Side-chain swaps in a minibinder against lactoylglutathione lyase

The target was lactoylglutathione lyase, with this sequence: MIHQVGQIMLYVNNQDEALTFWTEKAGFHVVAKEDNGQGMKWIEIAPSLKAETSFVLHDKQTIAKLQPELELHTPSIMFFTEDLDQLYQDFSNQNITVGDIVDMPSGRVFNFADHENNYFAVMEKKTKTSSK

The starting minibinder had this sequence: SRYRDSIRAGKQELIVELDDDGVTVEPASEDHGFTEEELATLKREEKRLSKIYKQYKKEHGEDDEEAMEEIEDYVMIHVAMALSLIGLKRKQQ

A model of the two together, with the target as the first chain:
Amino acid sequence: MIHQVGQIMLYVNNQDEALTFWTEKAGFHVVAKEDNGQGMKWIEIAPSLKAETSFVLHDKQTIAKLQPELELHTPSIMFFTEDLDQLYQDFSNQNITVGDIVDMPSGRVFNFADHENNYFAVMEKKTKTSSK
Amino acid sequence: SRYRDSIRAGKQELIVELDDDGVTVEPASEDHGFTEEELATLKREEKRLSKIYKQYKKEHGEDDEEAMEEIEDYVMIHVAMALSLIGLKRKQQ
Repeated sequence: MIHQVGQIMLYVNNQDEALTFWTEKAGFHVVAKEDNGQGMKWIEIAPSLKAETSFVLHDKQTIAKLQPELELHTPSIMFFTEDLDQLYQDFSNQNITVGDIVDMPSGRVFNFADHENNYFAVMEKKTKTSSK
Repeated sequence: SRYRDSIRAGKQELIVELDDDGVTVEPASEDHGFTEEELATLKREEKRLSKIYKQYKKEHGEDDEEAMEEIEDYVMIHVAMALSLIGLKRKQQ
């Protein structure tokens, strides 16, 4: 039985720029960097070292050559944060392009763009004792 | 079952309704400030969500309250994301 999502591959045009965006601007941490010695390099990042799921940055052009039938588009991803207003301010201060904060009955959300104009969403989720 | 609520970004508000005819997404007022292109984007999302909603309702049945709540949340989240993205793209002009 599958019990968690382990890694999600992000195929990027420039791994160094992606690393800068996700770690220096978006507050992610480097979990590991590896090089298989055969022209493949990958960088594992996560929002915290305790995160159950990580992203692995791969060079898009390299993967396209090795696996030309693989779809390399960035998937739709919804992040959660405990303090949406603080995150919105922090992203704005780092010059990350952000959409408007949108209010709806079940919570608040905004979109942001990465360094390559892929779009992501962030929803506010409080960690106080919540049960349904 | 019928569901109706609103989604707001600043002064722009969308009314979202789910019923037997599908998903309807409309600006709350005539003075909404959306461009024709932005309204077309919302209309495309409306059509996509209507198809998903109708299929999910058919597969689970309207008396499955947990499933109905889940698809209602799904619809509202995606409309909210579309509204936020409209604002983001305005900033990229």

All structures and effects described here were computed, not measured, with each outcome resting on how a structure prediction model scored the interface.

The first round made the swap V75I in the binder's second helix, where Val75 had no consistent contact with the target. Predicted affinity was essentially unchanged. Ile75 also stayed clear of the target, so its extra methyl group presumably had nothing to add. The starting sequence remained the working design.

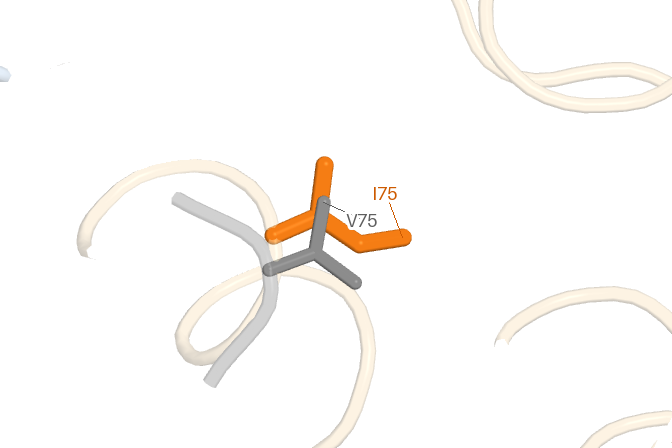
The V75I swap, with the old side chain in gray and the new one in orange; target residues, blue in close-ups, are too distant to be drawn here. The close-ups each come from a single predicted structure, whose polar contacts are dashed; only those that persist from model to model count as bonds in the text.

Round two introduced S84Q in the same helix. Ser84 lay against the target's Phe110 and Asn111, hydrogen-bonding to the backbone of Asp100 and Asn111 and to the Asn111 side chain. The swap was predicted to diminish binding greatly and was dropped. The binder could no longer be placed on the target with confidence. A serine hydroxyl that reaches the partner's backbone implies a close approach, which probably left no room for the longer glutamine.

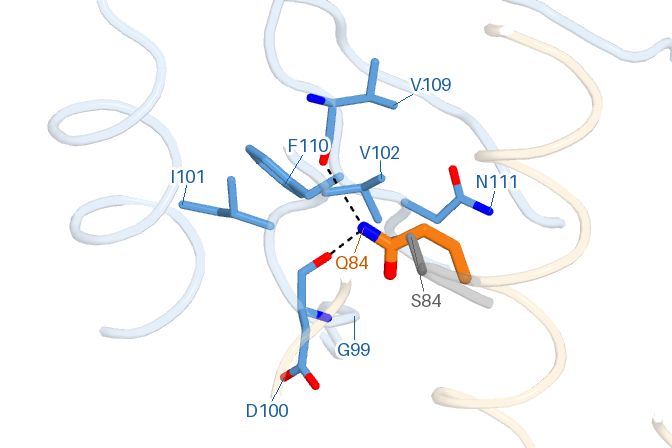
The S84Q swap, with target residues including Asp100, Phe110 and Asn111.

Round three combined R8K and L83E. Arg8, in the binder's first strand, shared a backbone-to-backbone hydrogen bond with the target's Asp103, while Leu83, in the second helix, rested on the target's Val102. Predicted affinity was lower, and neither swap was kept. Lys8 preserved the backbone bond, which needs no particular side chain, but Glu83 only grazed Val102. Elsewhere, the binder's Gln92 gained contact with the target's Tyr119. Replacing a hydrophobic partner of Val102 with a carboxylate was the likelier cause, although the swaps were not tested apart.

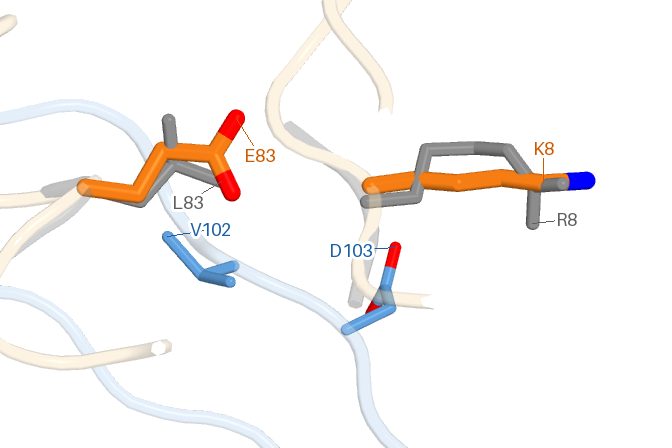
The R8K and L83E swaps, with the target's Val102 and Asp103.

In round four, D5E was paired with K91Q. Asp5, in the first strand, touched the target's Pro105. Lys91, near the end of the second helix, hydrogen-bonded to the target's Tyr88 and to the backbone of Val98. The pair was inferior by the score and was set aside. Glu5 still met Pro105, and Gln91 held the bond to Val98 but not that to Tyr88. The binder's Met76, Leu83 and Ser84 also lost their packing against the target's Pro105, Val102 and Phe110, respectively. This suggested a looser seating of the helix, which could not be assigned to either swap alone.

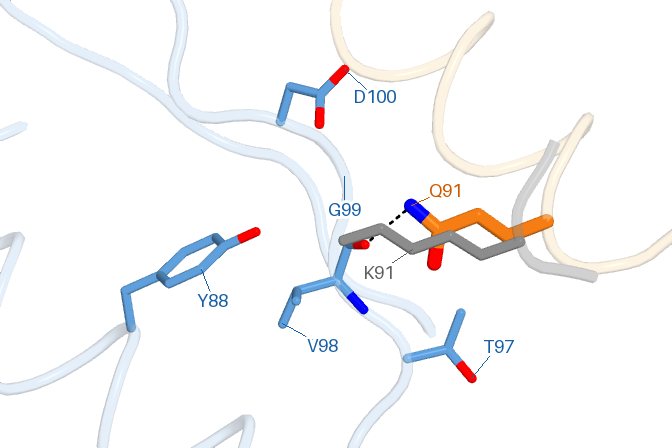
The K91Q swap, with target residues including Tyr88, Val98 and Asp100.

Round five brought I7L to the first strand, where Ile7 made only glancing contact with the target's Val102, Asp103 and Met104. Predicted affinity was higher, and this variant became the working design. Leu7 settled against Val102 and Met104. Leucine has the same volume as isoleucine but branches farther from the backbone, which probably brought its methyl groups within reach of this hydrophobic patch. The bond from the binder's Lys91 to the target's Tyr88 disappeared, so it was apparently dispensable.

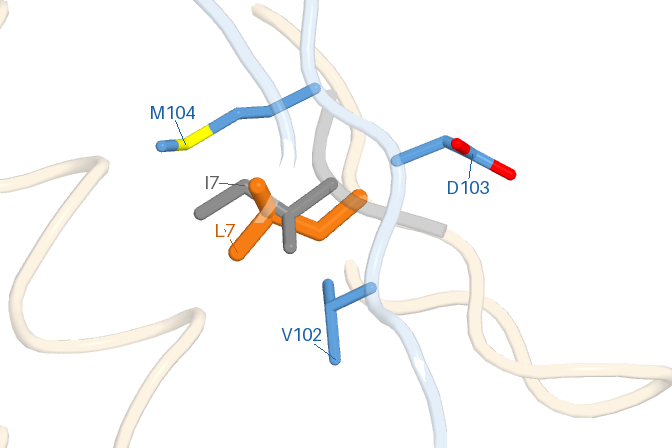
The I7L swap, with the target's Val102, Asp103 and Met104.

Round six made I77Q and M81F together in the second helix. Ile77 lay against the target's Met104 and Met123, and Met81 against the target's Met78 and Ala121. By the score, the variant was far inferior to the working design, and it was discarded. Both new residues retained those partners, with Gln77 also reaching Met78 and Phe81 reaching Val109 on the target. The binder's Lys91 regained its bond to Tyr88, but its Ala80 lost contact with the target's Met104. A polar amide among methionines may have been costly to bury, or the rigid ring may have wedged the helix outward. Touching more of the target was evidently not enough.

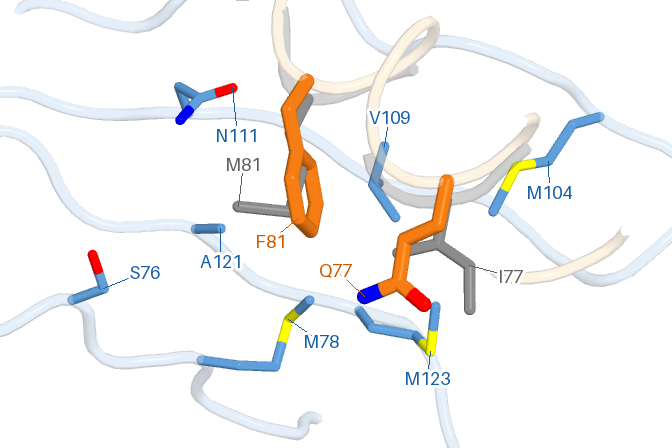
The I77Q and M81F swaps, with target residues including Met78, Met104, Val109, Ala121 and Met123.

The swap in round seven was L83G, at the leucine that covered the target's Val102. Predicted affinity was much lower, and the leucine stayed. No reliable arrangement of the complex emerged. Glycine offers no side chain to bury and also tends to destabilize helices, and either effect could have contributed.

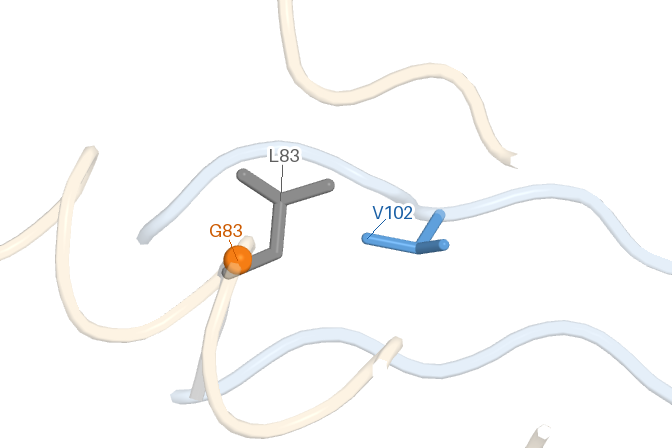
The L83G swap, with the target's Val102.

Round eight tested L88F. The binder's Leu88, in the second helix, sat among the target's Thr97, Val98, Gly99, Asn111, Phe112, Ala113 and Tyr119. Phenylalanine was predicted to diminish binding sharply and was not adopted. The modelled complex was too uncertain for new contacts to be read. So enclosed a pocket probably selected for size and shape as well as hydrophobicity, and could not accommodate a broad, flat ring.

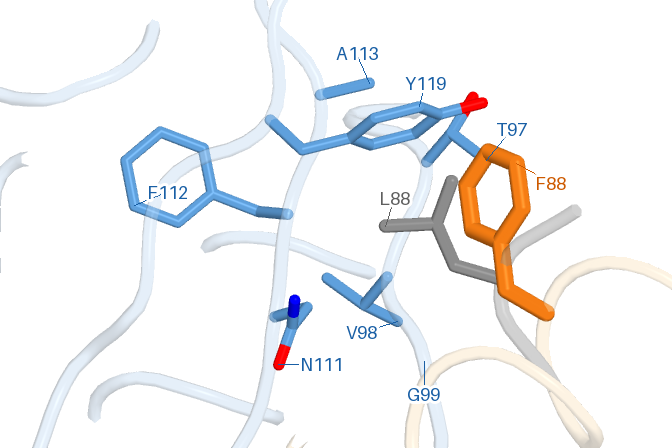
The L88F swap, with target residues including Val98, Asn111, Phe112, Ala113 and Tyr119.

Round nine joined K91Q with Q92Y at the end of the second helix. Lys91 bonded to the backbone of the target's Val98, while Gln92 hydrogen-bonded to the target's Asn117 and Tyr119 and leaned on the latter. The result was a lower predicted affinity, and the working design stood. Gln91 kept the backbone bond and touched the target's Thr97. Tyr92 lay against Asn117 and Tyr119 but bonded only to Asn117. The missing bond to Tyr119 or the loss of lysine's positive charge could have been responsible.

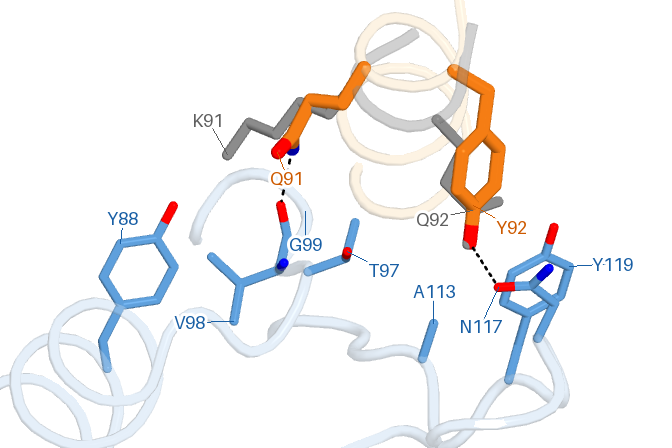
The K91Q and Q92Y swaps, with target residues including Thr97, Val98, Asn117 and Tyr119.

Round ten placed R44A in the binder's first helix, where Arg44 made no lasting contact with the target. The score showed no real difference, and the swap was not carried forward. Ala44 did not engage the target either, which probably explained why removing a large charged side chain mattered so little.

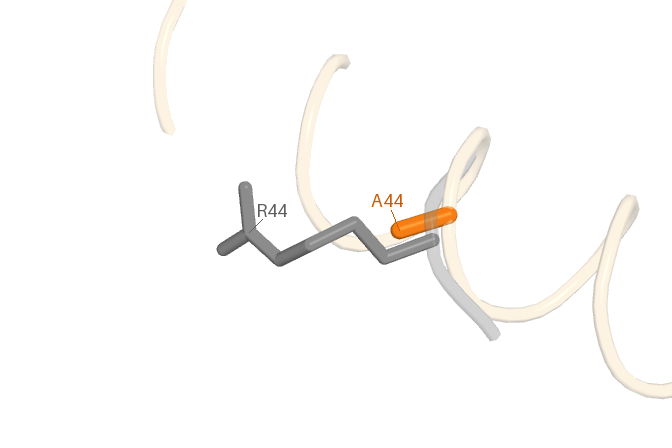
The R44A swap, with no target residue near enough to be drawn.

In round eleven, L7M accompanied S84N. Leu7 touched the target's Val102 and Met104, and Ser84 lay beside the target's Phe110 while bonding to Asp100 and Asn111. Predicted affinity was far lower, and both swaps were rejected. The prediction gave no trustworthy position for the binder. In light of S84Q, crowding by the larger asparagine was a plausible cause, though a contribution from Met7 could not be excluded.

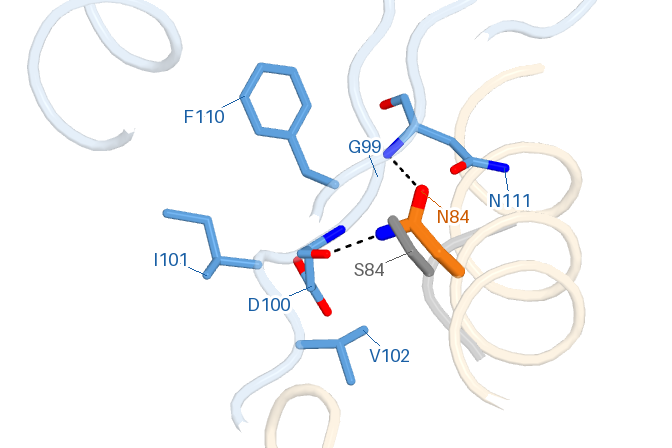
The S84N swap, with target residues including Asp100, Phe110 and Asn111.

Round twelve combined S29V and Q92L. Ser29 sat in a binder loop without a regular partner on the target, and Gln92 hydrogen-bonded to the target's Asn117 and Tyr119. Together the swaps were predicted to diminish binding, and neither was retained. Val29 found no partner, while Leu92 made only packing contacts with the target's Thr97, Asn117 and Tyr119. The lost hydrogen bonds seemed the likelier explanation, but this round alone could not rule out an effect of the loop.

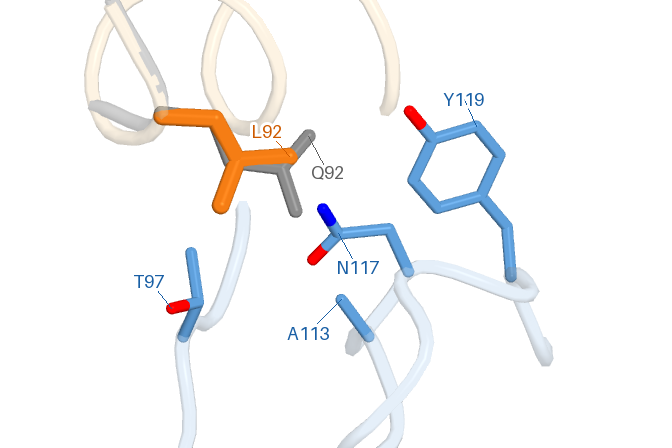
The Q92L swap, with the target's Thr97, Ala113, Asn117 and Tyr119.

Round thirteen tried S84H, replacing the serine that bonded to the backbone of the target's Asp100 and Asn111. Histidine proved far inferior by the score, so serine remained. The binder's placement was again uncertain. Glutamine, asparagine and histidine can all form hydrogen bonds, yet every variant carrying one of them here fared badly, which pointed to size as the constraint.

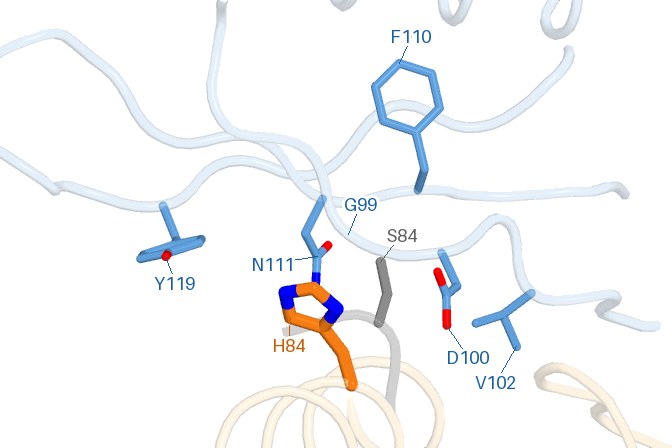
The S84H swap, with target residues including Gly99, Asp100, Phe110 and Asn111.

Round fourteen introduced D73E and G87S, both in the second helix. Asp73 only brushed the target's Ser106, and Gly87 had similarly faint contact with the target's Gly99 and Asp100. The pair was predicted to boost binding and joined I7L in the working design. Glu73 now rested on Ser106, and Ser87 lay against Asp100 and hydrogen-bonded to its backbone. The binder's Lys91 gained a salt bridge to Asp100, while its Ser84 lost the bond to the Asn111 side chain but kept those to the target's backbone. The longer reach of glutamate and the added polar contacts around Asp100 may both have helped, but their shares could not be separated.

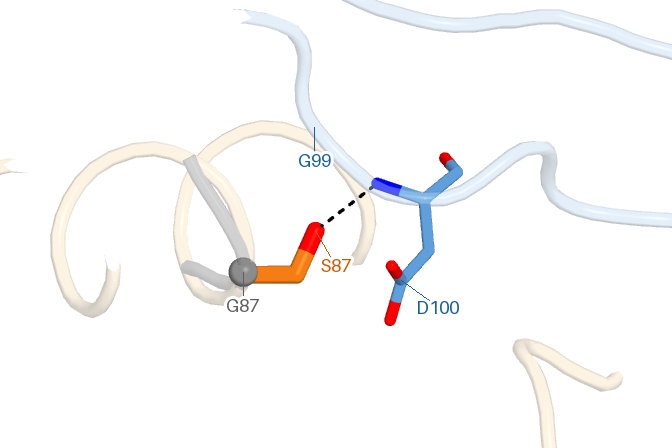
The G87S swap, with the target's Gly99 and Asp100.

Round fifteen made Q92L alone, at the glutamine that still hydrogen-bonded to the target's Asn117 and Tyr119. Predicted affinity was lower than for the new working design, and glutamine was kept. Leu92 touched the target's Thr97 and Tyr119 but formed no hydrogen bonds. With no accompanying swap, this result supported the inference that nonpolar contact could not replace the amide's bonds.

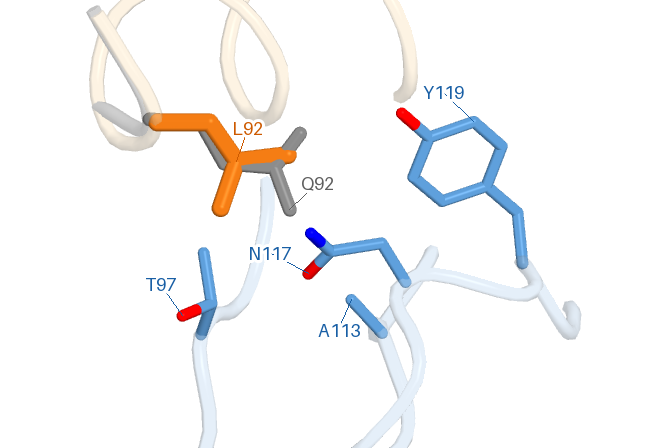
The Q92L swap, shown with Thr97, Ala113, Asn117 and Tyr119 of the target.

Round sixteen tested H78Q in the second helix, where the binder's His78 had no persistent contact with the target. Predicted affinity stayed about level, and the working design was left as it was. Gln78 likewise had no target partner. The bond from the binder's Ser84 to the side chain of the target's Asn111 returned, apparently to little effect.

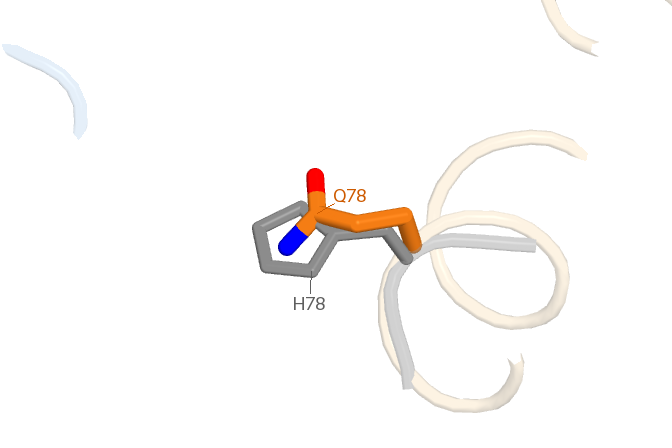
The H78Q swap, with no target residue close enough to appear.

The best design overall carried I7L, D73E and G87S. It was far superior to the starting design by the score, and its interface was predicted with confidence. Its sequence was: SRYRDSLRAGKQELIVELDDDGVTVEPASEDHGFTEEELATLKREEKRLSKIYKQYKKEHGEDDEEAMEEIEEYVMIHVAMALSLISLKRKQQ

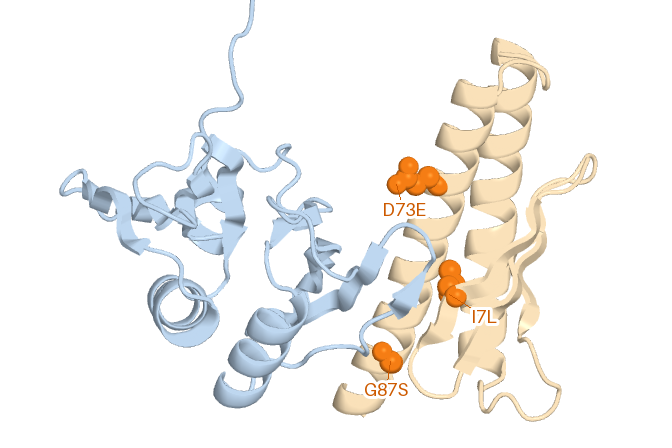
The whole final complex, with the target in pale blue, the binder in pale orange and the side chains changed by I7L, D73E and G87S as orange spheres.

Taken together, the predictions favored a binder that laid its second helix closely along the target, supported by its first strand and the backbone bond from position 8 to the target's Asp103. The target's hydrophobic patch at Val102 and Met104 was best served by leucines at binder positions 7 and 83, alongside Ala80. The binder's Ile77 and Met81 covered the adjoining methionine-rich surface and were preferred, as a pair, to glutamine and phenylalanine. Position 84 called for a small serine bonding to the target's backbone, and position 88 for a leucine fitted to its pocket.

Around this core, the predictions favored polar side chains on the binder: Gln92 bonding to the target's Asn117 and Tyr119, Lys91 near its Val98 and Asp100, and the combination of Glu73 and Ser87 against its Ser106 and Asp100. They disfavored larger residues at position 84, an aromatic ring at 88, glycine and probably a charge at 83, and leucine in place of the amide at 92. The swaps at binder positions 44, 75 and 78, which did not engage the target, left predicted affinity about where it was.